Target, adenylate kinase from Leptospira: MKLKYSKLIMVGPTNSGKTTTSYKYNSKKSRIFNFDQEYKNKLNIKLIGKKKFRTIHQSVLDKIIKNENNLCVYEGSHLILPYLFNTIIETIKSESLVFILFDFSFFDLWIRMKNRPSYRKTRFEKFMLLFITYILFSLNKNILTKKLKEKNIKYIKIKNSNLLPDEIVRLINYQLSIYNV

Starting binder, a 93-residue minibinder: GLNELLKELAKFAVKAKKISDEFAKATKKELPKILKKAEKLDKEFDKFMKTFKKTVKKAGGKIPDDVLYQMKTVKMNIEDLIDYLVEGLEKAN

Predicted starting complex, target first:
């Protein structure tokens, strides 16, 4: 409750740079959560689909609540899903909560993808996986921003895909310091 | 193959987005029809998933984990869309 804007929720499609940006906040006094990492590391194969996502998500939220006095950064492309972002909004106090939306065009995202290592995927596979992610993000973006406005929850849209992670962090910190003055 | 799976997943994602766009513009009277579209899409996707898993099993193969994750994500978006439409109908009444 004392810490304003201490719970940063980074949402964006795959290859938006949210993971790299989130790690810039890493310190002894912060906690960084990555949904994809938690998904891969935590649950046995017996949970599937929506139930597995909810279980992983709730586990992260429980940790964020436990770290009331710390900066927490939670990032994931899946956090654009309404049943996941709604539980964030319901669980974390609105004065602590800030959504960071990585709101790039599909073309900008594809340009970023081209330069990343390809592990065993063809260019077509990379393109199609990114396209699916972008479509799902586009589907839910307006729902999320409408909900945030209705609940008077702070959000920051990152639209310039040419910003480096350090520049994004400086932009976020500047925007938040204005509201803390 | 895998390319055809990804093409089909993309088609389902686009159809879901079209339904969401219709919902955003819909009047109260239009909501039941849009909900039926979403429920039909959900049923079609379940059939696609079942058929594809059967085909992969017969070939002795395995769906890559990141593709399986995307299949689940598309399913959850369709389910969430249905939940939003049901909520919209309840508020309209």
């Amino acid at each position: 409750m004392k810490l304003k804007y201490s719970k940063l929720i980074m949402v964006g499609p795959t290859n938006s740079g949210k993971t790299t940006t989130s790690y810039k906040y890493n310190s002894k006094k912060s906690r960084i959560f990555n949904f994809d990492q938690e998904y891969k590391n935590k649950l046995n194969i017996k949970l599937i689909g929506k139930k597995k996502f909810r279980t992983i998500h709730q586990s992260v939220l429980d940790k964020i609540i436990k770290n009331e006095n710390n900066l927490c950064v939670y990032e994931g492309s899946h956090l654009i899903l309404p049943y996941l972002f709604n539980t964030i909004i319901e669980t974390i106090k609105s004065e602590s909560l800030v959504f960071i939306l990585f709101d790039f065009s599909f073309f900008d995202l594809w340009i970023r993808m081209k330069n990343r290592p390809s592990y065993r995927k063809t260019r077509f596979e990379k393109f199609m996986l990114l396209f699916i992610t972008y479509i799902l993000f586009s589907l839910n973006k307006n729902i999320l921003t409408k909900k945030l406005k209705e609940k008077n929850i702070k959000y920051i849209k990152i639209k310039n895909s040419n910003l480096l992670p350090d520049e994004i962090v400086r932009l976020i910190n500047y925007q938040l310091s204005i509201y803390n003055v | 193959g895998l390319n055809e799976l990804l093409k089909e997943l993309a088609k389902f994602a686009v159809k879901a987005k079209k339904i969401s766009d219709e919902f955003a513009k819909a009047t109260k009277k239009e909501l039941p029809k849009i909900l039926k579209k979403a429920e039909k899409l959900d049923k079609e996707f379940d059939k696609f998933m079942k058929t594809f898993k059967k085909t992969v099993k017969k070939a002795g193969g395995k769906i890559p984990d990141d593709v399986l994750y995307q299949m689940k994500t598309v399913k959850m978006n369709i389910e969430d869309l249905i939940d939003y439409l049901v909520e919209g109908l309840e508020k309209a009444n």

The site is mostly helical. Binder helix 1 lies along a largely hydrophobic stretch of the target that includes F124, M128, F131, I132, I135 and L139. Binder helix 3 meets target Y39, F53, P82, Y83 and L136, with polar links to target K50, K121 and N140.

All structures and binding changes here are a model's predictions, not measurements. Each mutant is made from the best design so far, called the template, and compared with it. Edits always name binder residues.

## Mutant 1: L2->D and K72->E

With L2->D and K72->E, predicted binding is essentially unchanged. In helix 1, L2 rests against target E125, and aspartate puts a like charge there. In helix 3, K72 only grazes target Y39 and I48, whereas glutamate hydrogen-bonds to the backbone of target G49. The repulsion and the new bond may cancel, or both may matter little. The starting design remains the template.

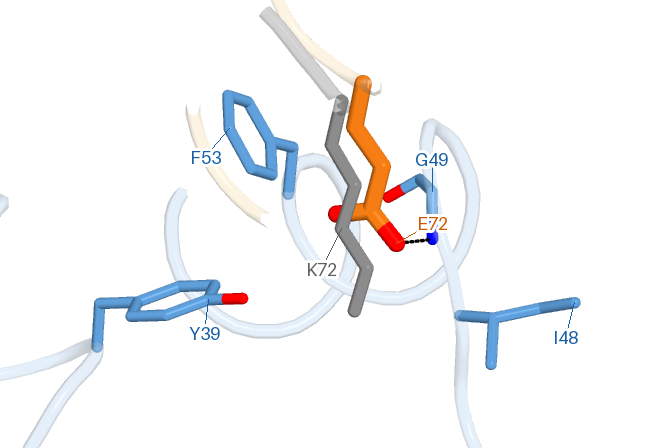
K72->E beside target Y39, I48, G49 and F53, with the old side chain in gray, the new one in orange and target residues in blue. Here and below, any dashes link polar atoms that lie close in one sampled model; the text goes by what most predictions agree on, which may be fewer bonds.

## Mutant 2: D80->E and L81->T

The mutant carrying D80->E and L81->T in helix 3 is predicted to bind better. Glutamate keeps the salt bridge to target K50 and, being one carbon longer, also reaches target P82. Neither leucine nor threonine at binder position 81 holds a steady target contact. Binder Q70 and V74 also gain packing against target I132 and L136, respectively. The longer reach is a plausible cause, though the edits are not tested apart. Both enter the template.

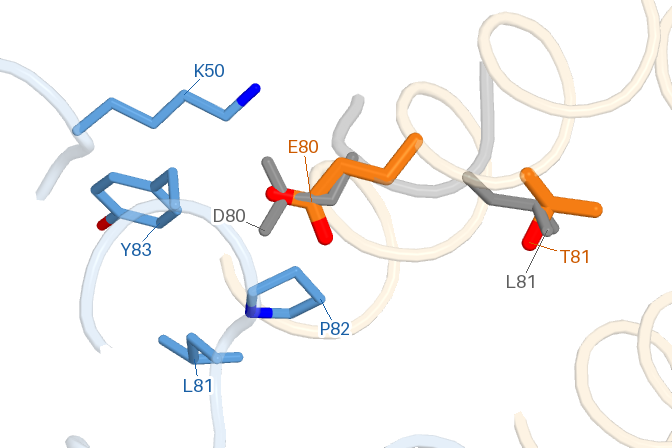
D80->E and L81->T, with target K50, L81, P82 and Y83.

## Mutant 3: Y69->F and M76->Q

Together, Y69->F and M76->Q are predicted to impair binding severely. Binder Y69 sits against target F53 and H78 and hydrogen-bonds to the histidine. Phenylalanine lacks the hydroxyl and retains only F53. Further along helix 3, M76 touches target K50 and Y83, while the more polar glutamine keeps only Y83. Either loss could loosen the helix, and neither edit is kept.

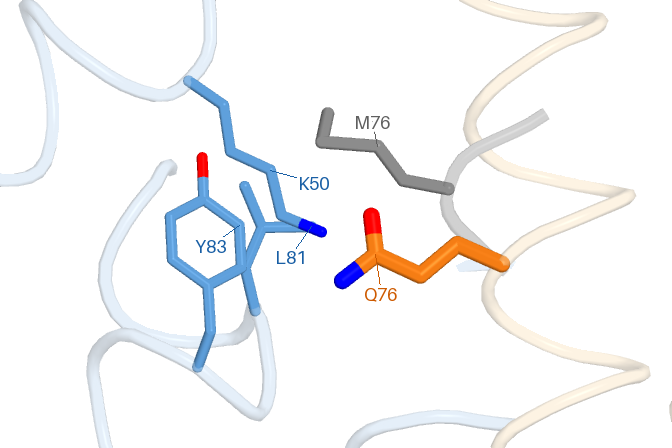
M76->Q near target K50, L81 and Y83.

## Mutant 4: V74->G and E80->D

V74->G with E80->D is expected to hurt binding badly. Glycine gives up the valine's packing against target L136, and its flexibility tends to destabilize helices. Aspartate still pairs with target K50 but trades target P82 for Y83. The binder also settles differently, with helix 1 leaving target E125. Since the starting design already had D80, the glycine may account for much of the drop. The template stands.

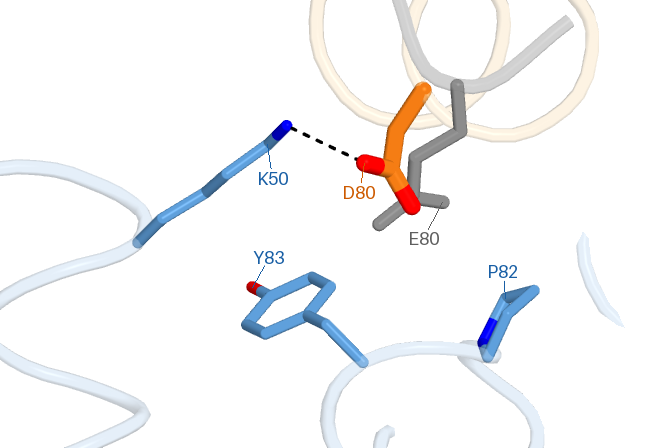
E80->D alongside target K50, P82 and Y83.

## Mutant 5: L9->M and Q70->F

Combining L9->M and Q70->F gives a mutant predicted to bind much worse. Methionine extends position 9 from target I132 to M128 and F131 as well. Phenylalanine at 70 touches target H78, L129, I132 and T133, but cannot make the glutamine's hydrogen bond to T133. The binder moves, perhaps to make room for the ring, so the wider contacts need not mean a better fit. Both edits are dropped.

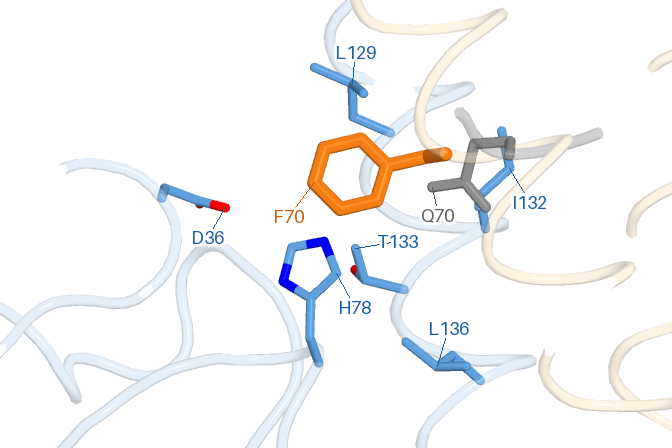
Q70->F among target D36, H78, L129, I132, T133 and L136.

## Mutant 6: K17->Y and Y69->F

The pair K17->Y and Y69->F is predicted to impair binding greatly. In helix 1, tyrosine touches the same target residues as the lysine: I135, S138 and L139. F69 keeps target F53 and H78 and adds I48, but again lacks the hydrogen bond to H78. Mutant 3 shares that loss, which suggests the hydroxyl matters, although each has a second edit. The template is unchanged.

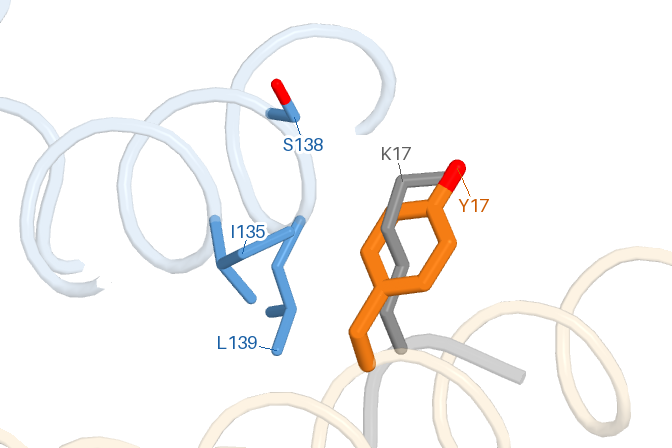
K17->Y against target I135, S138 and L139.

## Mutant 7: A16->R and N77->A

With A16->R and N77->A, the binder is predicted to bind far worse. Arginine at 16 adds a long, charged side chain that merely brushes target L136, L139 and N140. In helix 3, N77 both leans on target L136 and hydrogen-bonds to target N140, and alanine does neither well. Removing that anchor probably contributes, as may the charge near two leucines. Neither edit goes forward.

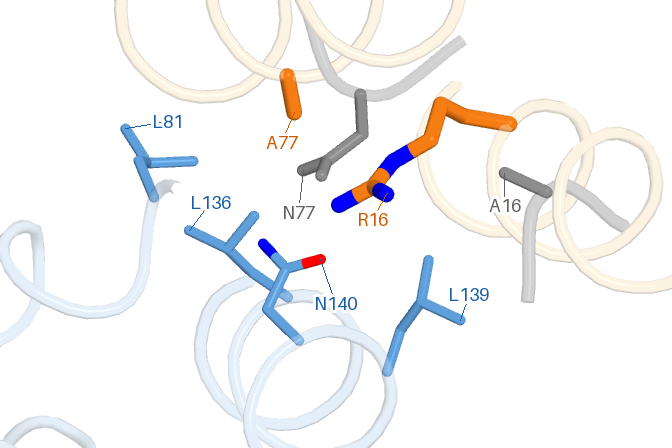
N77->A and A16->R, with target L81, L136, L139 and N140.

## Mutant 8: A16->V and E80->Q

A16->V plus E80->Q leaves predicted binding about where it was. Valine turns a glancing contact with target L139 into real packing. Glutamine still reaches target P82 but loses the salt bridge to target K50. Length may count for more than charge at position 80, or the valine may offset the loss. The template keeps A16 and E80.

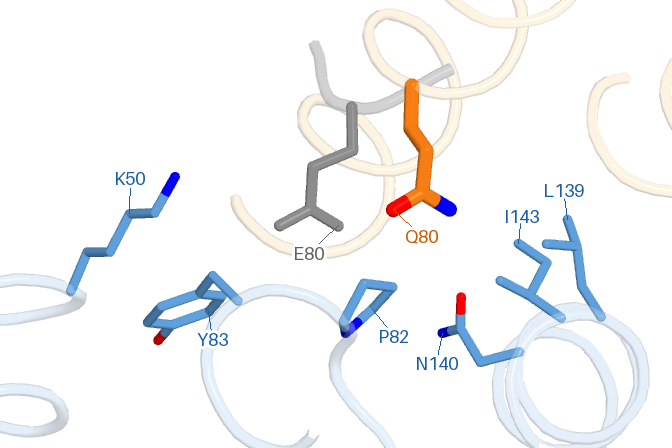
E80->Q, with target K50, P82, Y83, L139, N140 and I143.

## Mutant 9: A10->W and E79->D

Making A10->W and E79->D together is expected to hurt binding severely. The model cannot place this binder reliably, so its new contacts are unknown. In the template, A10 fits against target F131 and I132, while E79 hardly meets target K50. A tryptophan crowding the alanine's space seems the likelier problem. The mutant is discarded.

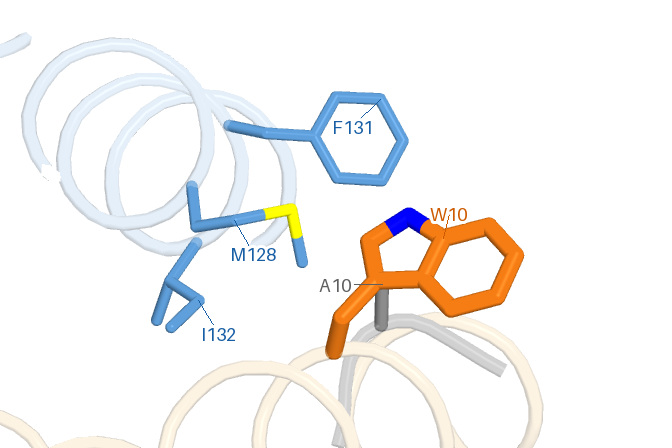
A10->W near target M128, F131 and I132.

## Mutant 10: L6->D and D66->E

L6->D and D66->E are jointly predicted to impair binding. Binder L6 nestles against target E125, M128 and L129, whereas aspartate makes only faint contact with target M128 and F131, and the binder repositions. At the start of helix 3, glutamate touches target L129 but loses the salt bridge that D66 makes to target K121. That loss and the charge on a greasy surface could both be costly. The template stays.

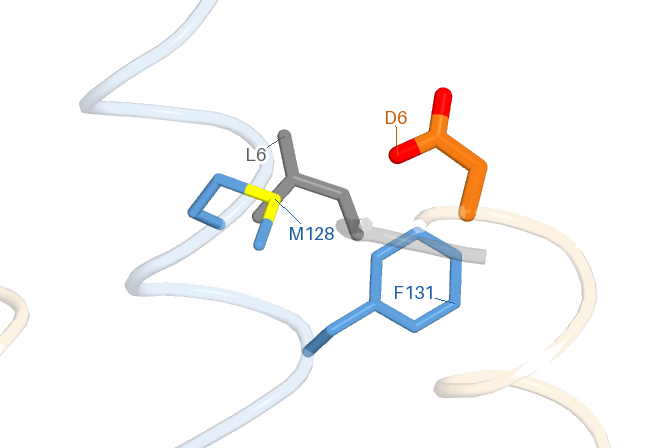
L6->D near target M128 and F131, with the old binder overlaid on the new pose.

## Mutant 11: L2->I and N77->D

The mutant with L2->I and N77->D is predicted to bind much worse. Isoleucine largely loses contact with target E125. Aspartate preserves both the packing against target L136 and the hydrogen bond to target N140, although binder V74 and M76 lose contact with target L136 and Y83, respectively. These changes do not clearly explain so large a drop. One possibility is that a charge at 77 is costly to bury. Neither edit is retained.

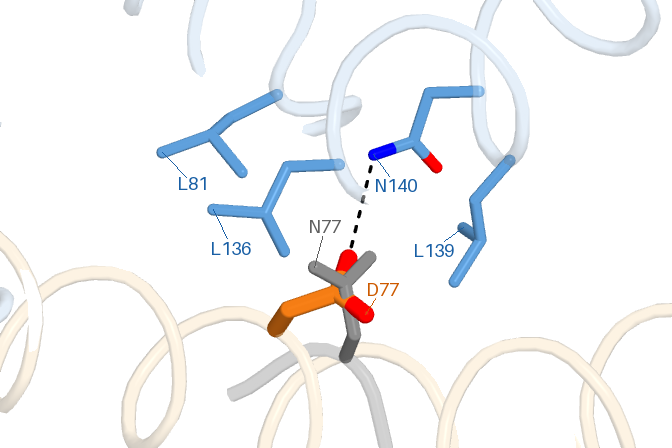
N77->D among target L81, L136, L139 and N140.

## Mutant 12: A10->W and A13->F

Introducing A10->W and A13->F is expected to hurt binding greatly. In the template, these alanines of helix 1 cover target F131, I132, I135 and L136. The two rings reach target F131, Y134 and I135 but lose I132 and L136, and the binder is displaced. As in mutant 9, this face seems to sit too close to the target for large aromatics. The alanines remain.

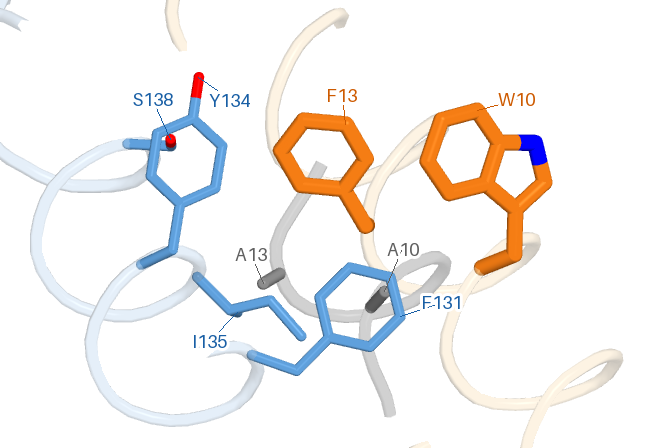
A13->F and A10->W by target F131, Y134, I135 and S138, with the old binder superimposed on the new pose.

## Mutant 13: L2->R

On its own, L2->R is predicted to impair binding sharply. Arginine keeps the contact with target E125 and adds a salt bridge to it, while binder V74 loses target L136. The local contacts do not explain the result, especially as mutant 1 tolerates a like charge here. A new salt bridge is no guarantee of better predicted binding. L2 stays in the template.

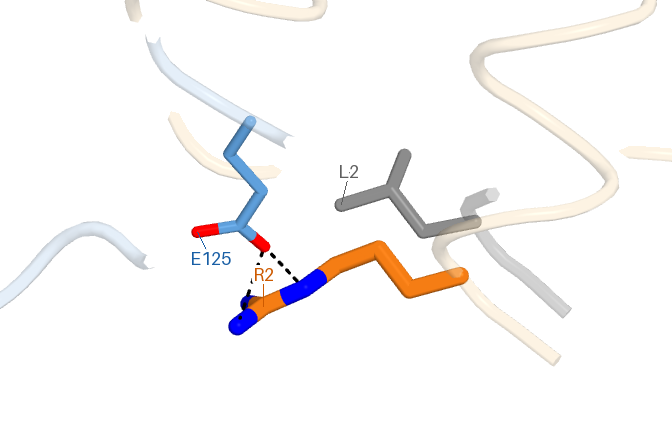
L2->R next to target E125.

## Mutant 14: M76->D and N77->L

With M76->D and N77->L, the design is predicted to bind far worse. No dependable arrangement of the complex emerges. Aspartate replaces a methionine that lies against target K50 and Y83, and leucine cannot supply the asparagine's hydrogen bond to target N140. Reversing the polarity of these neighbors probably mismatches the middle of helix 3. Both edits are set aside.

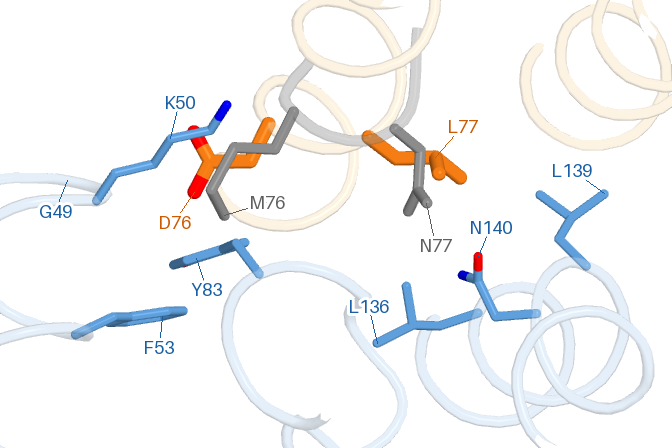
M76->D and N77->L, with target G49, K50, F53, Y83, L136, L139 and N140.

## Mutant 15: N3->D and T73->V

The combination of N3->D and T73->V is predicted to improve binding. Valine resembles threonine in shape, with a methyl in place of the hydroxyl, and it touches target F53 and H78 as well as L136. Aspartate at 3 loses the asparagine's contact with target F124. The binder reseats, with its L2 and L6 leaving target E125 for F124. Similar movement occurs in mutants predicted to bind worse, so the nonpolar fit at 73 is the more appealing explanation, though it is not isolated. Both edits join the template.

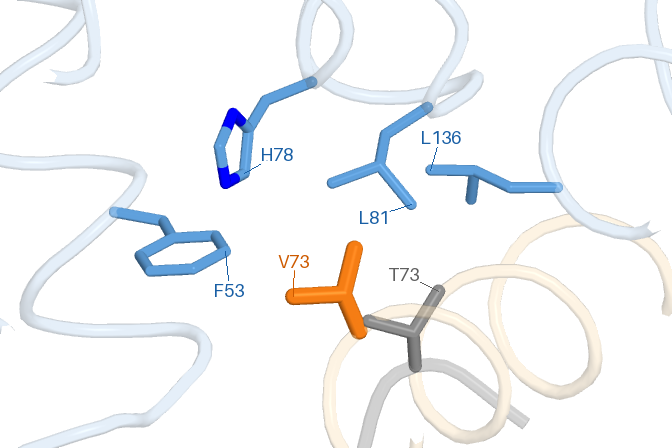
T73->V among target F53, H78, L81 and L136.

## Mutant 16: M76->V

M76->V is expected to make little difference to binding. In the current template, methionine lies against target G49, K50 and F53. Valine keeps K50 and F53 and exchanges G49 for target L81. A smaller nonpolar side chain seems sufficient here, whereas the mutants with glutamine or aspartate, each with a second edit, fare poorly. The template retains M76.

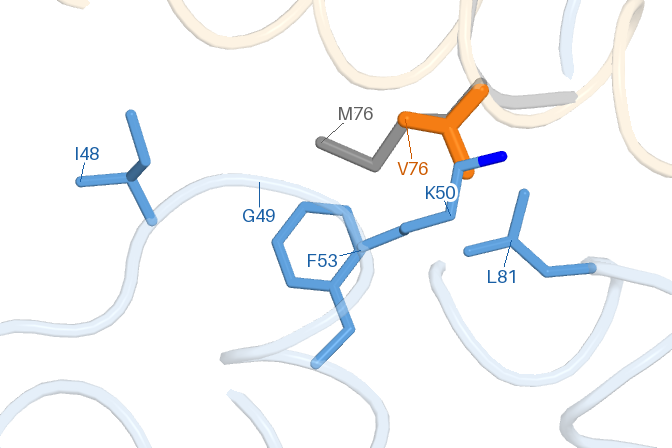
M76->V, with target I48, G49, K50, F53 and L81.

## Mutant 17: F23->L and D65->Y

Paired, F23->L and D65->Y are predicted to impair binding heavily. Late in helix 1, F23 rests against target I143 and K146, and its backbone hydrogen-bonds to K146. Leucine holds none of these contacts. Tyrosine at 65 finds target Y39 and K40, but the binder moves and its L2 and L6 lose target F124. The missing ring, the added bulk or both may unseat helix 1. Neither edit is adopted.

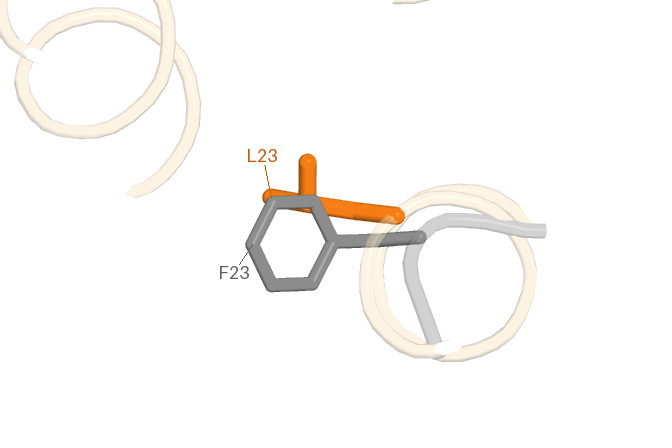
F23->L with the old binder overlaid on the new pose, where no target residue is near enough to draw.

## Mutant 18: V74->L

The single edit V74->L is predicted to improve binding. Leucine keeps the valine's contacts with target I132 and L136 and also reaches target I135. Binder F12 loses I135, and binder S20 loses a hydrogen bond to the backbone of target L139. The larger side chain probably fills this hydrophobic patch better, consistent with the poor showing of glycine in mutant 4. The edit enters the template.

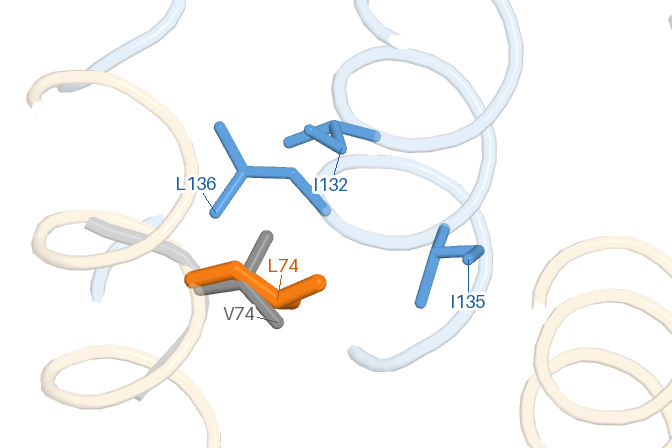
V74->L against target I132, I135 and L136.

## The resulting design

Mutant 18 is the best design overall: GLDELLKELAKFAVKAKKISDEFAKATKKELPKILKKAEKLDKEFDKFMKTFKKTVKKAGGKIPDDVLYQMKVLKMNIEETIDYLVEGLEKAN

It carries N3->D, T73->V, V74->L, D80->E and L81->T. It is predicted to bind far better than the starting design, and the model is confident in its interface.

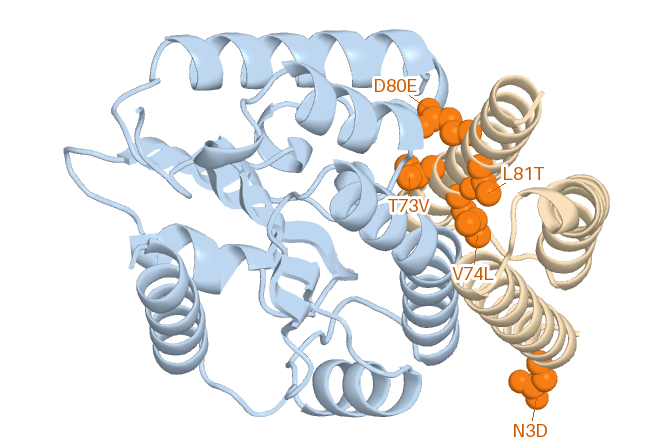
The whole final complex, with the target in pale blue, the binder in pale orange and side chains that differ from the start as orange spheres.

## What this target wants

The predictions favor a nonpolar core on binder helix 3: valine at 73 against target F53, H78 and L136, leucine at 74 against target I132, I135 and L136, and methionine or valine at 76. Around it, they favor binder Y69 hydrogen-bonding to target H78 and a neutral N77 bonding to target N140. Binder position 80 appears to suit a long polar side chain that reaches target P82. In the final model, binder E80 pairs with target R54, while binder E79 takes over target K50.

On helix 1, the predictions favor leucines at 2, 6 and 9 along target F124, F127, M128, F131 and I132. They also favor small residues at 10 and 13, and phenylalanine at 23 against target I143 and K146.

The changes to avoid are bulky rings at binder positions 10, 13 and 70, charges at 6, 76 and 77, glycine at 74, arginine at 2 and loss of the Y69 hydroxyl. Except for arginine at 2, these warnings rest on paired edits and are less certain. Overall, the predictions reward modest changes that fill nonpolar space while preserving the hydrogen bonds to target H78 and N140.